Biochemist: The target is a DUF7683 domain-containing protein from Vibrio: MKVCRSITQFSNQTEEYLGEYLLNSFDLPLFQEKFEETDSNDPMYACYPVREIHISFLSSYLDEKIQWDFEKYSYFLEATSI

The starting nanobody, numbered sequentially along its chain, is: QVQLVESGGGLVQAGGSLRLSCAASGFTFRIIRMGWYRQAPGKQRELVAAIRGFAAAIYADFVEGRFTISRGNAKNTVYLQMNSLSVEDTAVYYCATLVQEEAGIFTMYWGQGTQVTVSS

Backbone model:
């Protein structure tokens, strides 16, 4: 089954889902390492919090430059079935 | 406190269907994502399906189009419609809910689990 990978954005104040940024590519072993998923058989379909340490790594997988603000927003790496 | 009430498990013949339900209740905390995990004897707990809002769903590869996750209109309720069940689907199924407790703080809550047993 095909999945779409994205960075979802939520407001810390209102708790609203604000939208998402699609990844243009995905490398499962590298993402498992960066997001500390220790089960190599896990396809990373769970919701993974994005932290400041992930920004540089993620930049090469996104067409859009995200204006990161971790005080105002929470971000997650997510997968959605298509 | 968030409480998760699961129902719909049971014994079913191979090829049959079951519908699982999970209702979340308790605090005013916003529920961000709801879903189902399962654990068979001797195996690790694994994601089956999860949904954000009414349409953004993810399914494990083993689902192969047989299951459908959906949200109810009232209350924080999620359903898992399971069709074309096989013996390999036998497991305890757990409702799971991602909740925002404070700005930037997210917590996963788990139900007690409901047994699904598929006989051949």
């Amino acid at each position: 089954m095909k999945v779409c990978r994205s960075i979802t954005q939520f407001s810390n104040q209102t708790e609203e889902y604000l939208g998402e940024y699609l990844l243009n590519s995905f490398d499962l072993p590298l993402f498992q390492e960066k997001f500390e998923e220790t089960d190599s058989n896990d396809p990373m379909y769970a919701c993974y919090p994005v932290r400041e340490i992930h920004i540089s790594f993620l930049s090469s997988y996104l067409d859009e430059k995200i204006q990161w603000d971790f005080e105002k927003y929470s971000y997650f790496l997510e997968a959605t079935s298509i | 406190q968030v409480q998760l009430v699961e129902s719909g498990g049971g014994l079913v013949q191979a090829g049959g269907s079951l519908r699982l339900s999970c209702a979340a209740s308790g605090f005013t905390f916003r529920i961000i994502r709801m879903g189902w995990y399962r654990q068979a004897p001797g195996k690790q707990r694994e994601l089956v399906a999860a949904i954000r809002g009414f349409a953004a769903a993810i399914y494990a590869d083993f689902v192969e189009g047989r299951f459908t996750i959906s949200r109810g209109n009232a209350k924080n309720t999620v359903y898992l419609q399971m069709n074309s069940l096989s013996v390999e689907d036998t497991a305890v199924y757990y409702c799971a809910t991602l909740v925002q407790e404070e700005a930037g703080i997210f917590t996963m809550y788990w139900g007690q689990g409901t047994q699904v047993t598929v006989s051949s």

Structural biologist: All the structures and binding outcomes we discuss are computed, not measured.

Biochemist: Does L98Y with A103S strengthen the nanobody's binding to the target?

Structural biologist: No, predicted binding gets far weaker. In the binder's CDR3 loop, L98 rests against target C47 and A103 against target N12. Both mutations add size and a hydroxyl, which may suit those spots poorly, but the variant has no reliable bound structure to inspect. The starting design remains the running best.

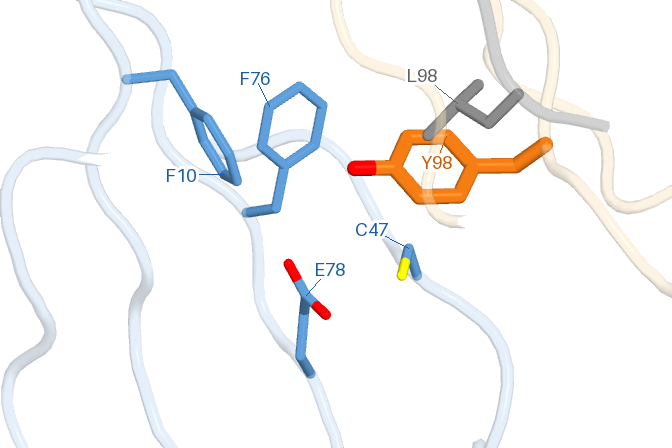
L98Y is shown with target F10, C47, F76 and E78, with the old side chain gray, the new one orange and target residues blue. In every panel, a dashed line is a polar contact in that particular model; the text counts only contacts that most of the models share.

Biochemist: How do I58L, Y59S and F106M look for binding?

Structural biologist: Poor; predicted binding deteriorates sharply. I58 in CDR2 nestles among target V3, Y45, A79 and T80, the backbone of binder Y59 hydrogen-bonds to target S81, and F106 in CDR3 lies against target S74 and F76. With all three changed, no convincing complex emerges, and the blame cannot be divided.

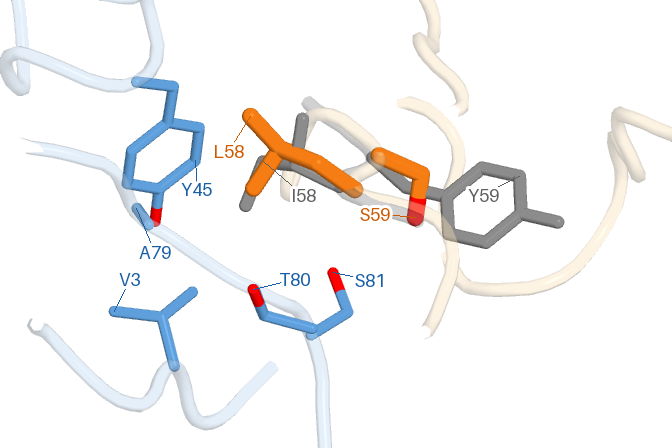
I58L and Y59S are overlaid on the earlier pose with target V3, Y45, A79, T80 and S81.

Biochemist: Do A57G and Y59F undermine what the running best already does well?

Structural biologist: Yes, severely, in the prediction. Both binder positions originally hydrogen-bond to target S81 through their backbones. Glycine's flexibility might loosen that stretch, while phenylalanine drops a hydroxyl, but the variant's placement is too uncertain to tell what matters.

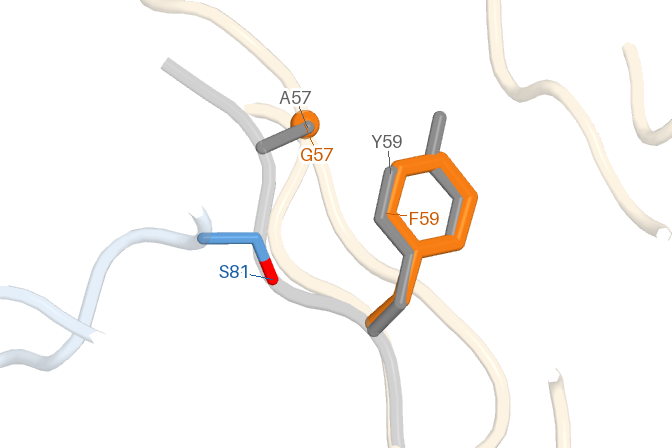
A57G and Y59F are overlaid on the earlier pose with target S81.

Biochemist: Is the design with R33I and Y59S likely to gain or lose affinity?

Structural biologist: It is predicted to lose a great deal. R33 in CDR1 forms a salt bridge with target E78, touches target C47 and hydrogen-bonds to the backbone of target Y45. An isoleucine side chain can make neither polar interaction. However, Y59S comes with it, and the new contacts are unresolved.

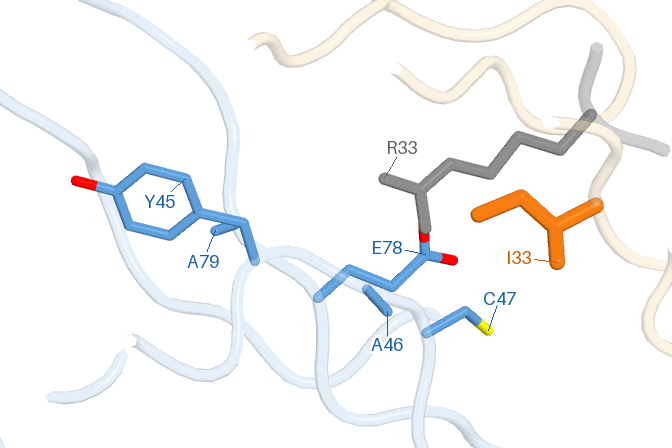
R33I is shown with target Y45, C47 and E78.

Biochemist: Do A57D and L98N strengthen binding?

Structural biologist: No, modelled binding is much weaker, with no dependable docking. Aspartate puts a charge where the binder's backbone pairs with target S81, and asparagine replaces the nonpolar side chain against target C47. Burying either polar group could be costly.

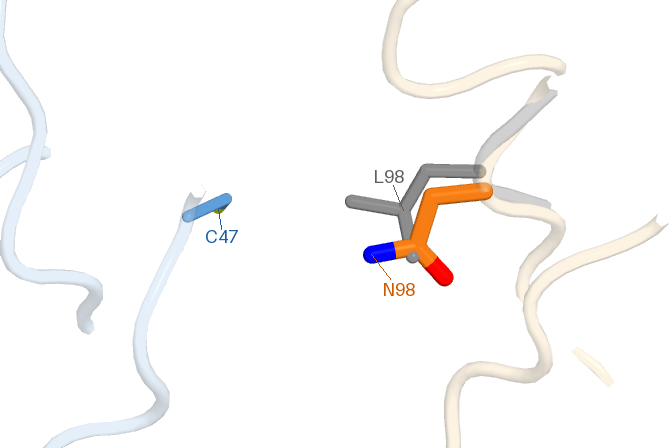
L98N is overlaid on the earlier pose with target C47.

Biochemist: How does A57Q with Y59V look?

Structural biologist: Poor; computed binding falls steeply. Both new residues could in principle keep the backbone bonds to target S81, so the old contacts don't explain this, and no trustworthy new ones are available. These side chains may help shape CDR2.

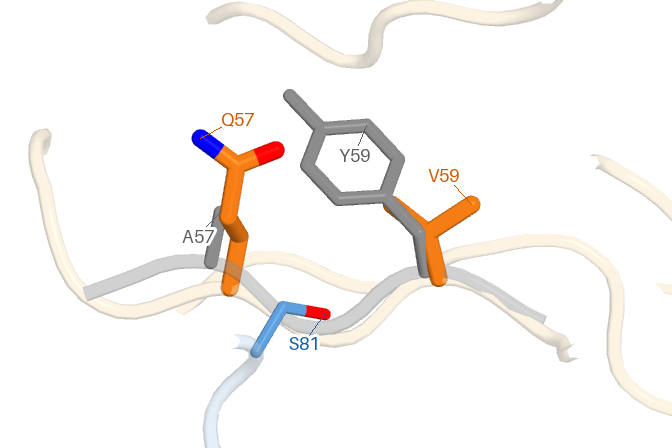
A57Q and Y59V are shown with target S81.

Biochemist: Do R33I and R52M undermine the running best?

Structural biologist: Yes, predicted binding suffers badly, leaving no clear binding mode. R52 in CDR2 forms salt bridges with target E20 and E78, lies against target F10 and Y17, and hydrogen-bonds to that tyrosine. Removing both arginines takes away E78's positive partners on the binder, a plausible cause.

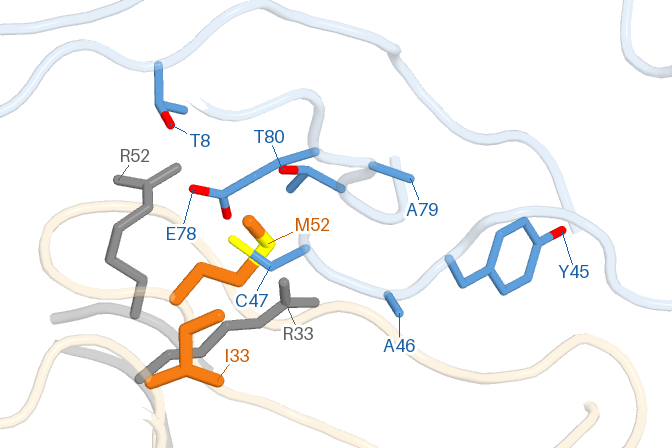
R33I and R52M are overlaid on the earlier pose with target T8, Y45, C47 and E78.

Biochemist: Should I58V, G104M and F106S together gain or lose affinity?

Structural biologist: A large loss is expected. Valine offers less bulk to the target patch around V3 and Y45, and serine removes the ring against target S74 and F76. Binder G104 only grazes target S74, but methionine might restrict the loop. Without a reliable complex, these remain possibilities.

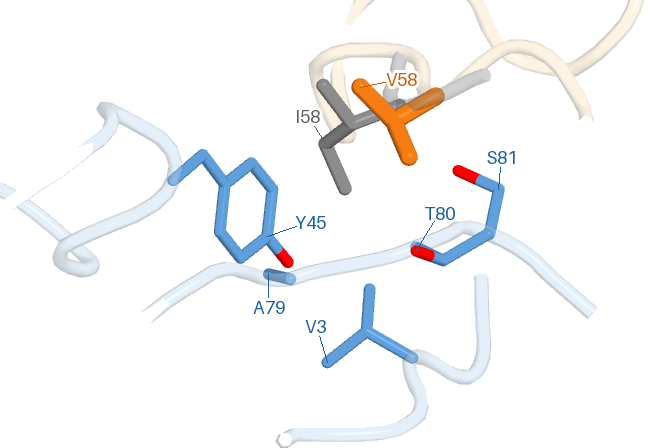
I58V is overlaid on the earlier pose with target V3, Y45, A79 and T80.

Biochemist: Does R33G with Y59R strengthen binding?

Structural biologist: No, predicted binding gets far weaker, and the binder cannot be placed with any certainty. Glycine removes the side chain that reaches target Y45, C47 and E78, while arginine adds charge beside the backbone bond to target S81. Either could contribute. The starting design is still the running best.

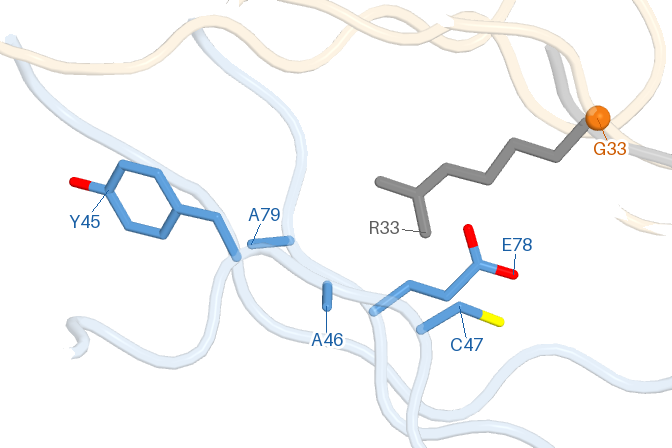
R33G is overlaid on the earlier pose with target Y45, C47 and E78.

Biochemist: How do F29R, R33Q and Q100L look for binding?

Structural biologist: Promising: predicted binding improves, and all three enter the running best. Binder F29 has no lasting target contact, whereas R29 lies against target E15 and forms a salt bridge with it. Binder Q100 only brushes target S11, N12 and E15, while L100 settles against target S74. The backbone of binder G104 also gains a hydrogen bond to target R51.

Binder Q33 gives up the arginine's bonds and just skims target C47 and E78, so R33 is dispensable in this combination. The new charge pair may compensate, though no mutation is isolated.

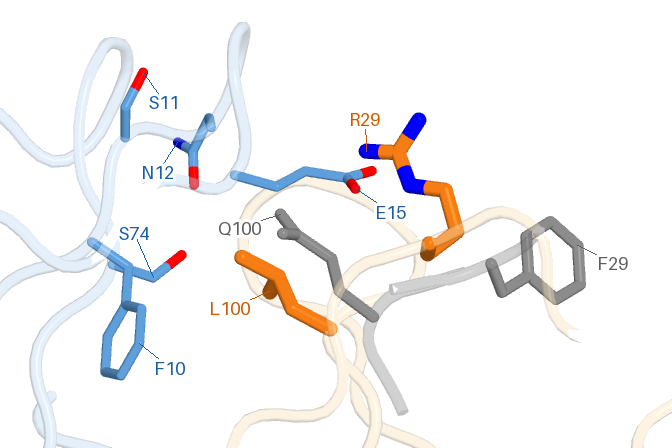
F29R and Q100L are shown with target S11, N12, E15 and S74.

Biochemist: Do R29K, A56L and Y59W undermine this new running best?

Structural biologist: Yes, heavily, and the prediction offers no credible complex. Lysine keeps the charge that pairs with target E15, so I suspect the added bulk in CDR2, where A56 lightly touches target T80 and Y59 bonds to target S81. Lysine's shorter reach could also matter.

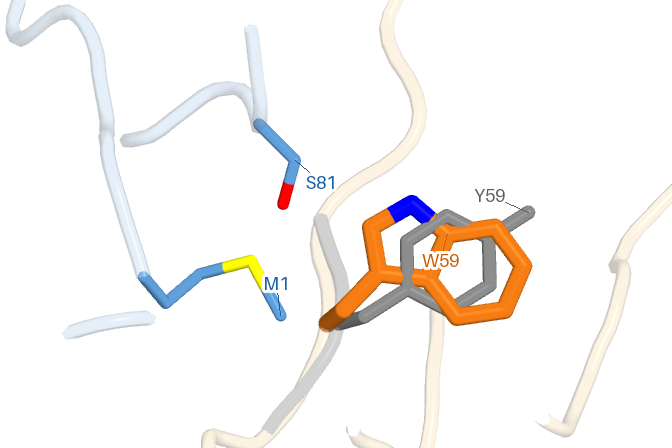
Y59W is overlaid on the earlier pose with target M1 and S81.

Biochemist: Is I58S with F106L likely to gain or lose affinity?

Structural biologist: It is predicted to lose a lot, with no well-defined bound arrangement. Small, polar serine is probably a poor substitute for I58 against target V3, Y45, A79 and T80. Leucine lacks the flat ring of binder F106, which now rests on target P49 and F76. Both changes plausibly weaken hydrophobic packing.

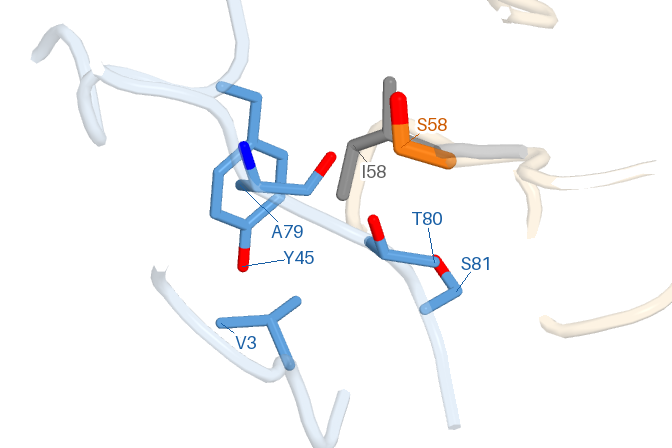
I58S is overlaid on the earlier pose with target V3, Y45, A79 and T80.

Biochemist: Do R30S and L98F strengthen binding?

Structural biologist: Yes, they strengthen predicted binding and join the running best. In CDR1, S30 keeps R30's packing and backbone-mediated bond with target E15, but its side chain hydrogen-bonds to the glutamate's side chain instead of its backbone. A short hydroxyl may fit well there.

Binder F98 has no persistent target contact, unlike L98 against target C47, and binder R52 loses its packing against target E78 while keeping the salt bridge. The contacts point toward serine, but don't establish which mutation helps.

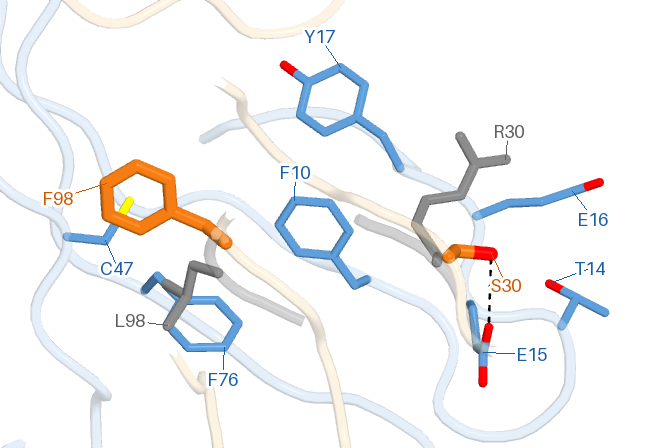
R30S and L98F are shown with target F10, E15, C47 and F76.

Biochemist: How does R52M with L100Y look?

Structural biologist: Poor; modelled binding deteriorates, so neither is kept. Where binder L100 simply touches target S74, Y100 lies against target F10, N12 and E15 and hydrogen-bonds to N12, S74 and the S11 backbone. Binder F54 and F106 also gain contact with target Y17 and S74, respectively.

However, binder M52 merely rests against target E78, without the arginine's salt bridges to E20 and E78 or its hold on Y17. Leaving those acids unpaired may outweigh all the added contacts.

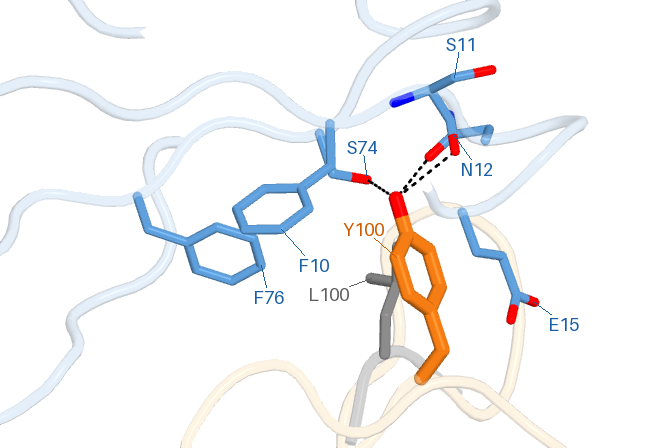
L100Y is shown with target F10, S11, N12, E15 and S74.

Biochemist: Do R29W and A57D undermine what the running best does well?

Structural biologist: Yes, predicted binding is far worse. Binder W29 still touches target E15 but cannot form the salt bridge, while binder D57 retains the backbone bond to target S81. Binder S30 shifts its hydrogen bond to E15's backbone, and binder G104 loses its bond to target R51. Binder R52 trades packing on target Y17 for E78 and gains a bond to target S6. Removing a positive charge and adding a negative one may both hurt against this acidic site.

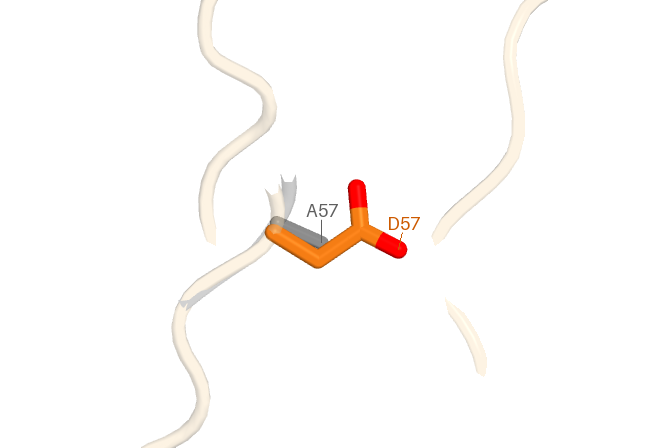
The binder mutation A57D is shown in close-up.

Biochemist: Is the design with L100R and M108T likely to gain or lose affinity?

Structural biologist: It is predicted to gain, and becomes the running best. Binder position 100 switches from target S74 to N12, with no salt bridge. Packing is also added between binder R52 and target E78, binder F98 and target P49, and binder F106 and target R51. Neither methionine nor threonine at binder position 108 steadily touches the target. CDR3 may sit better overall, through either mutation or both.

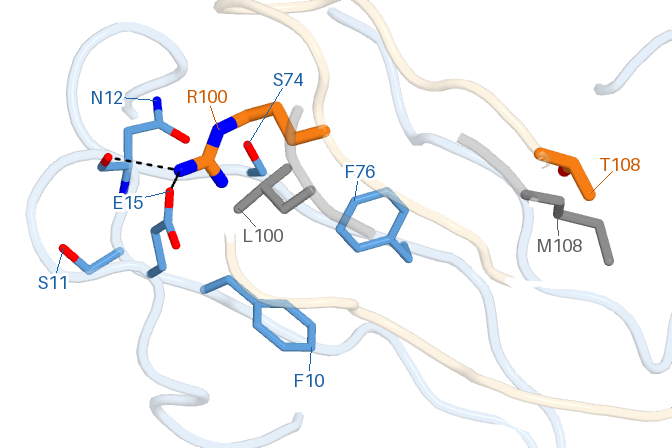
L100R and M108T are shown with target F10, N12, E15 and S74.

Biochemist: Do F54V and A55G strengthen binding?

Structural biologist: No, predicted binding stays about the same, so the running best is unchanged. Neither original CDR2 residue consistently meets the target, nor does G55. Binder V54 reaches target Y17, while binder R52 loses packing against target F10 and Y17 and gains a hydrogen bond to target T80. The gains and losses may cancel.

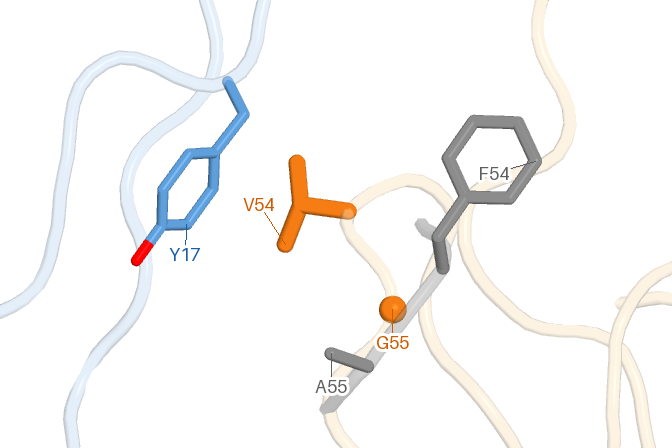
F54V and A55G are shown with target Y17, with the old binder overlaid on the new pose.

Biochemist: Which design is best overall?

Structural biologist: The one carrying F29R, R30S, R33Q, L98F, Q100R and M108T. Its predicted binding is far better than the starting design's, and its interface is modelled with confidence. Its sequence is: QVQLVESGGGLVQAGGSLRLSCAASGFTRSIIQMGWYRQAPGKQRELVAAIRGFAAAIYADFVEGRFTISRGNAKNTVYLQMNSLSVEDTAVYYCATFVREEAGIFTTYWGQGTQVTVSS

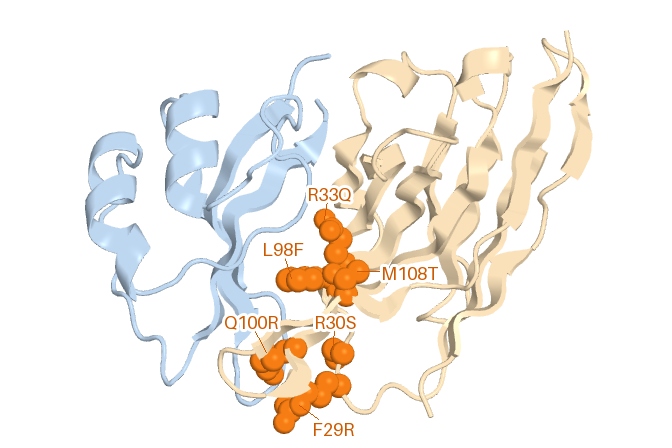
The whole final complex is shown with the target pale blue, the binder pale orange and side chains that differ from the start as orange spheres.

Biochemist: What does this target want from a binder?

Structural biologist: The predictions favor positive side chains facing its glutamates: binder R29 at target E15, supported by the small hydrogen-bond donor S30, and binder R52 at target E20 and E78. They also favor hydrophobic packing. The binder's branched I58 covers target V3, Y45, A79 and T80, its I32 meets target F10 and F76, and its aromatic F98 and F106 share target P49 and F76. Binder R100 rests against target N12. Framework L47 and D61 hold target Y45, though neither is varied.

Backbone bonds complete the interface, from binder A57 and Y59 to target S81 and from binder G104 to target R51. Every design altering binder A57, I58, Y59 or F106 fares far worse, although always with other mutations present. The predictions therefore favor keeping those residues, and avoiding both smaller side chains on the hydrophobic patches and the loss of positive charge at binder positions 29 and 52, even in exchange for more contacts elsewhere.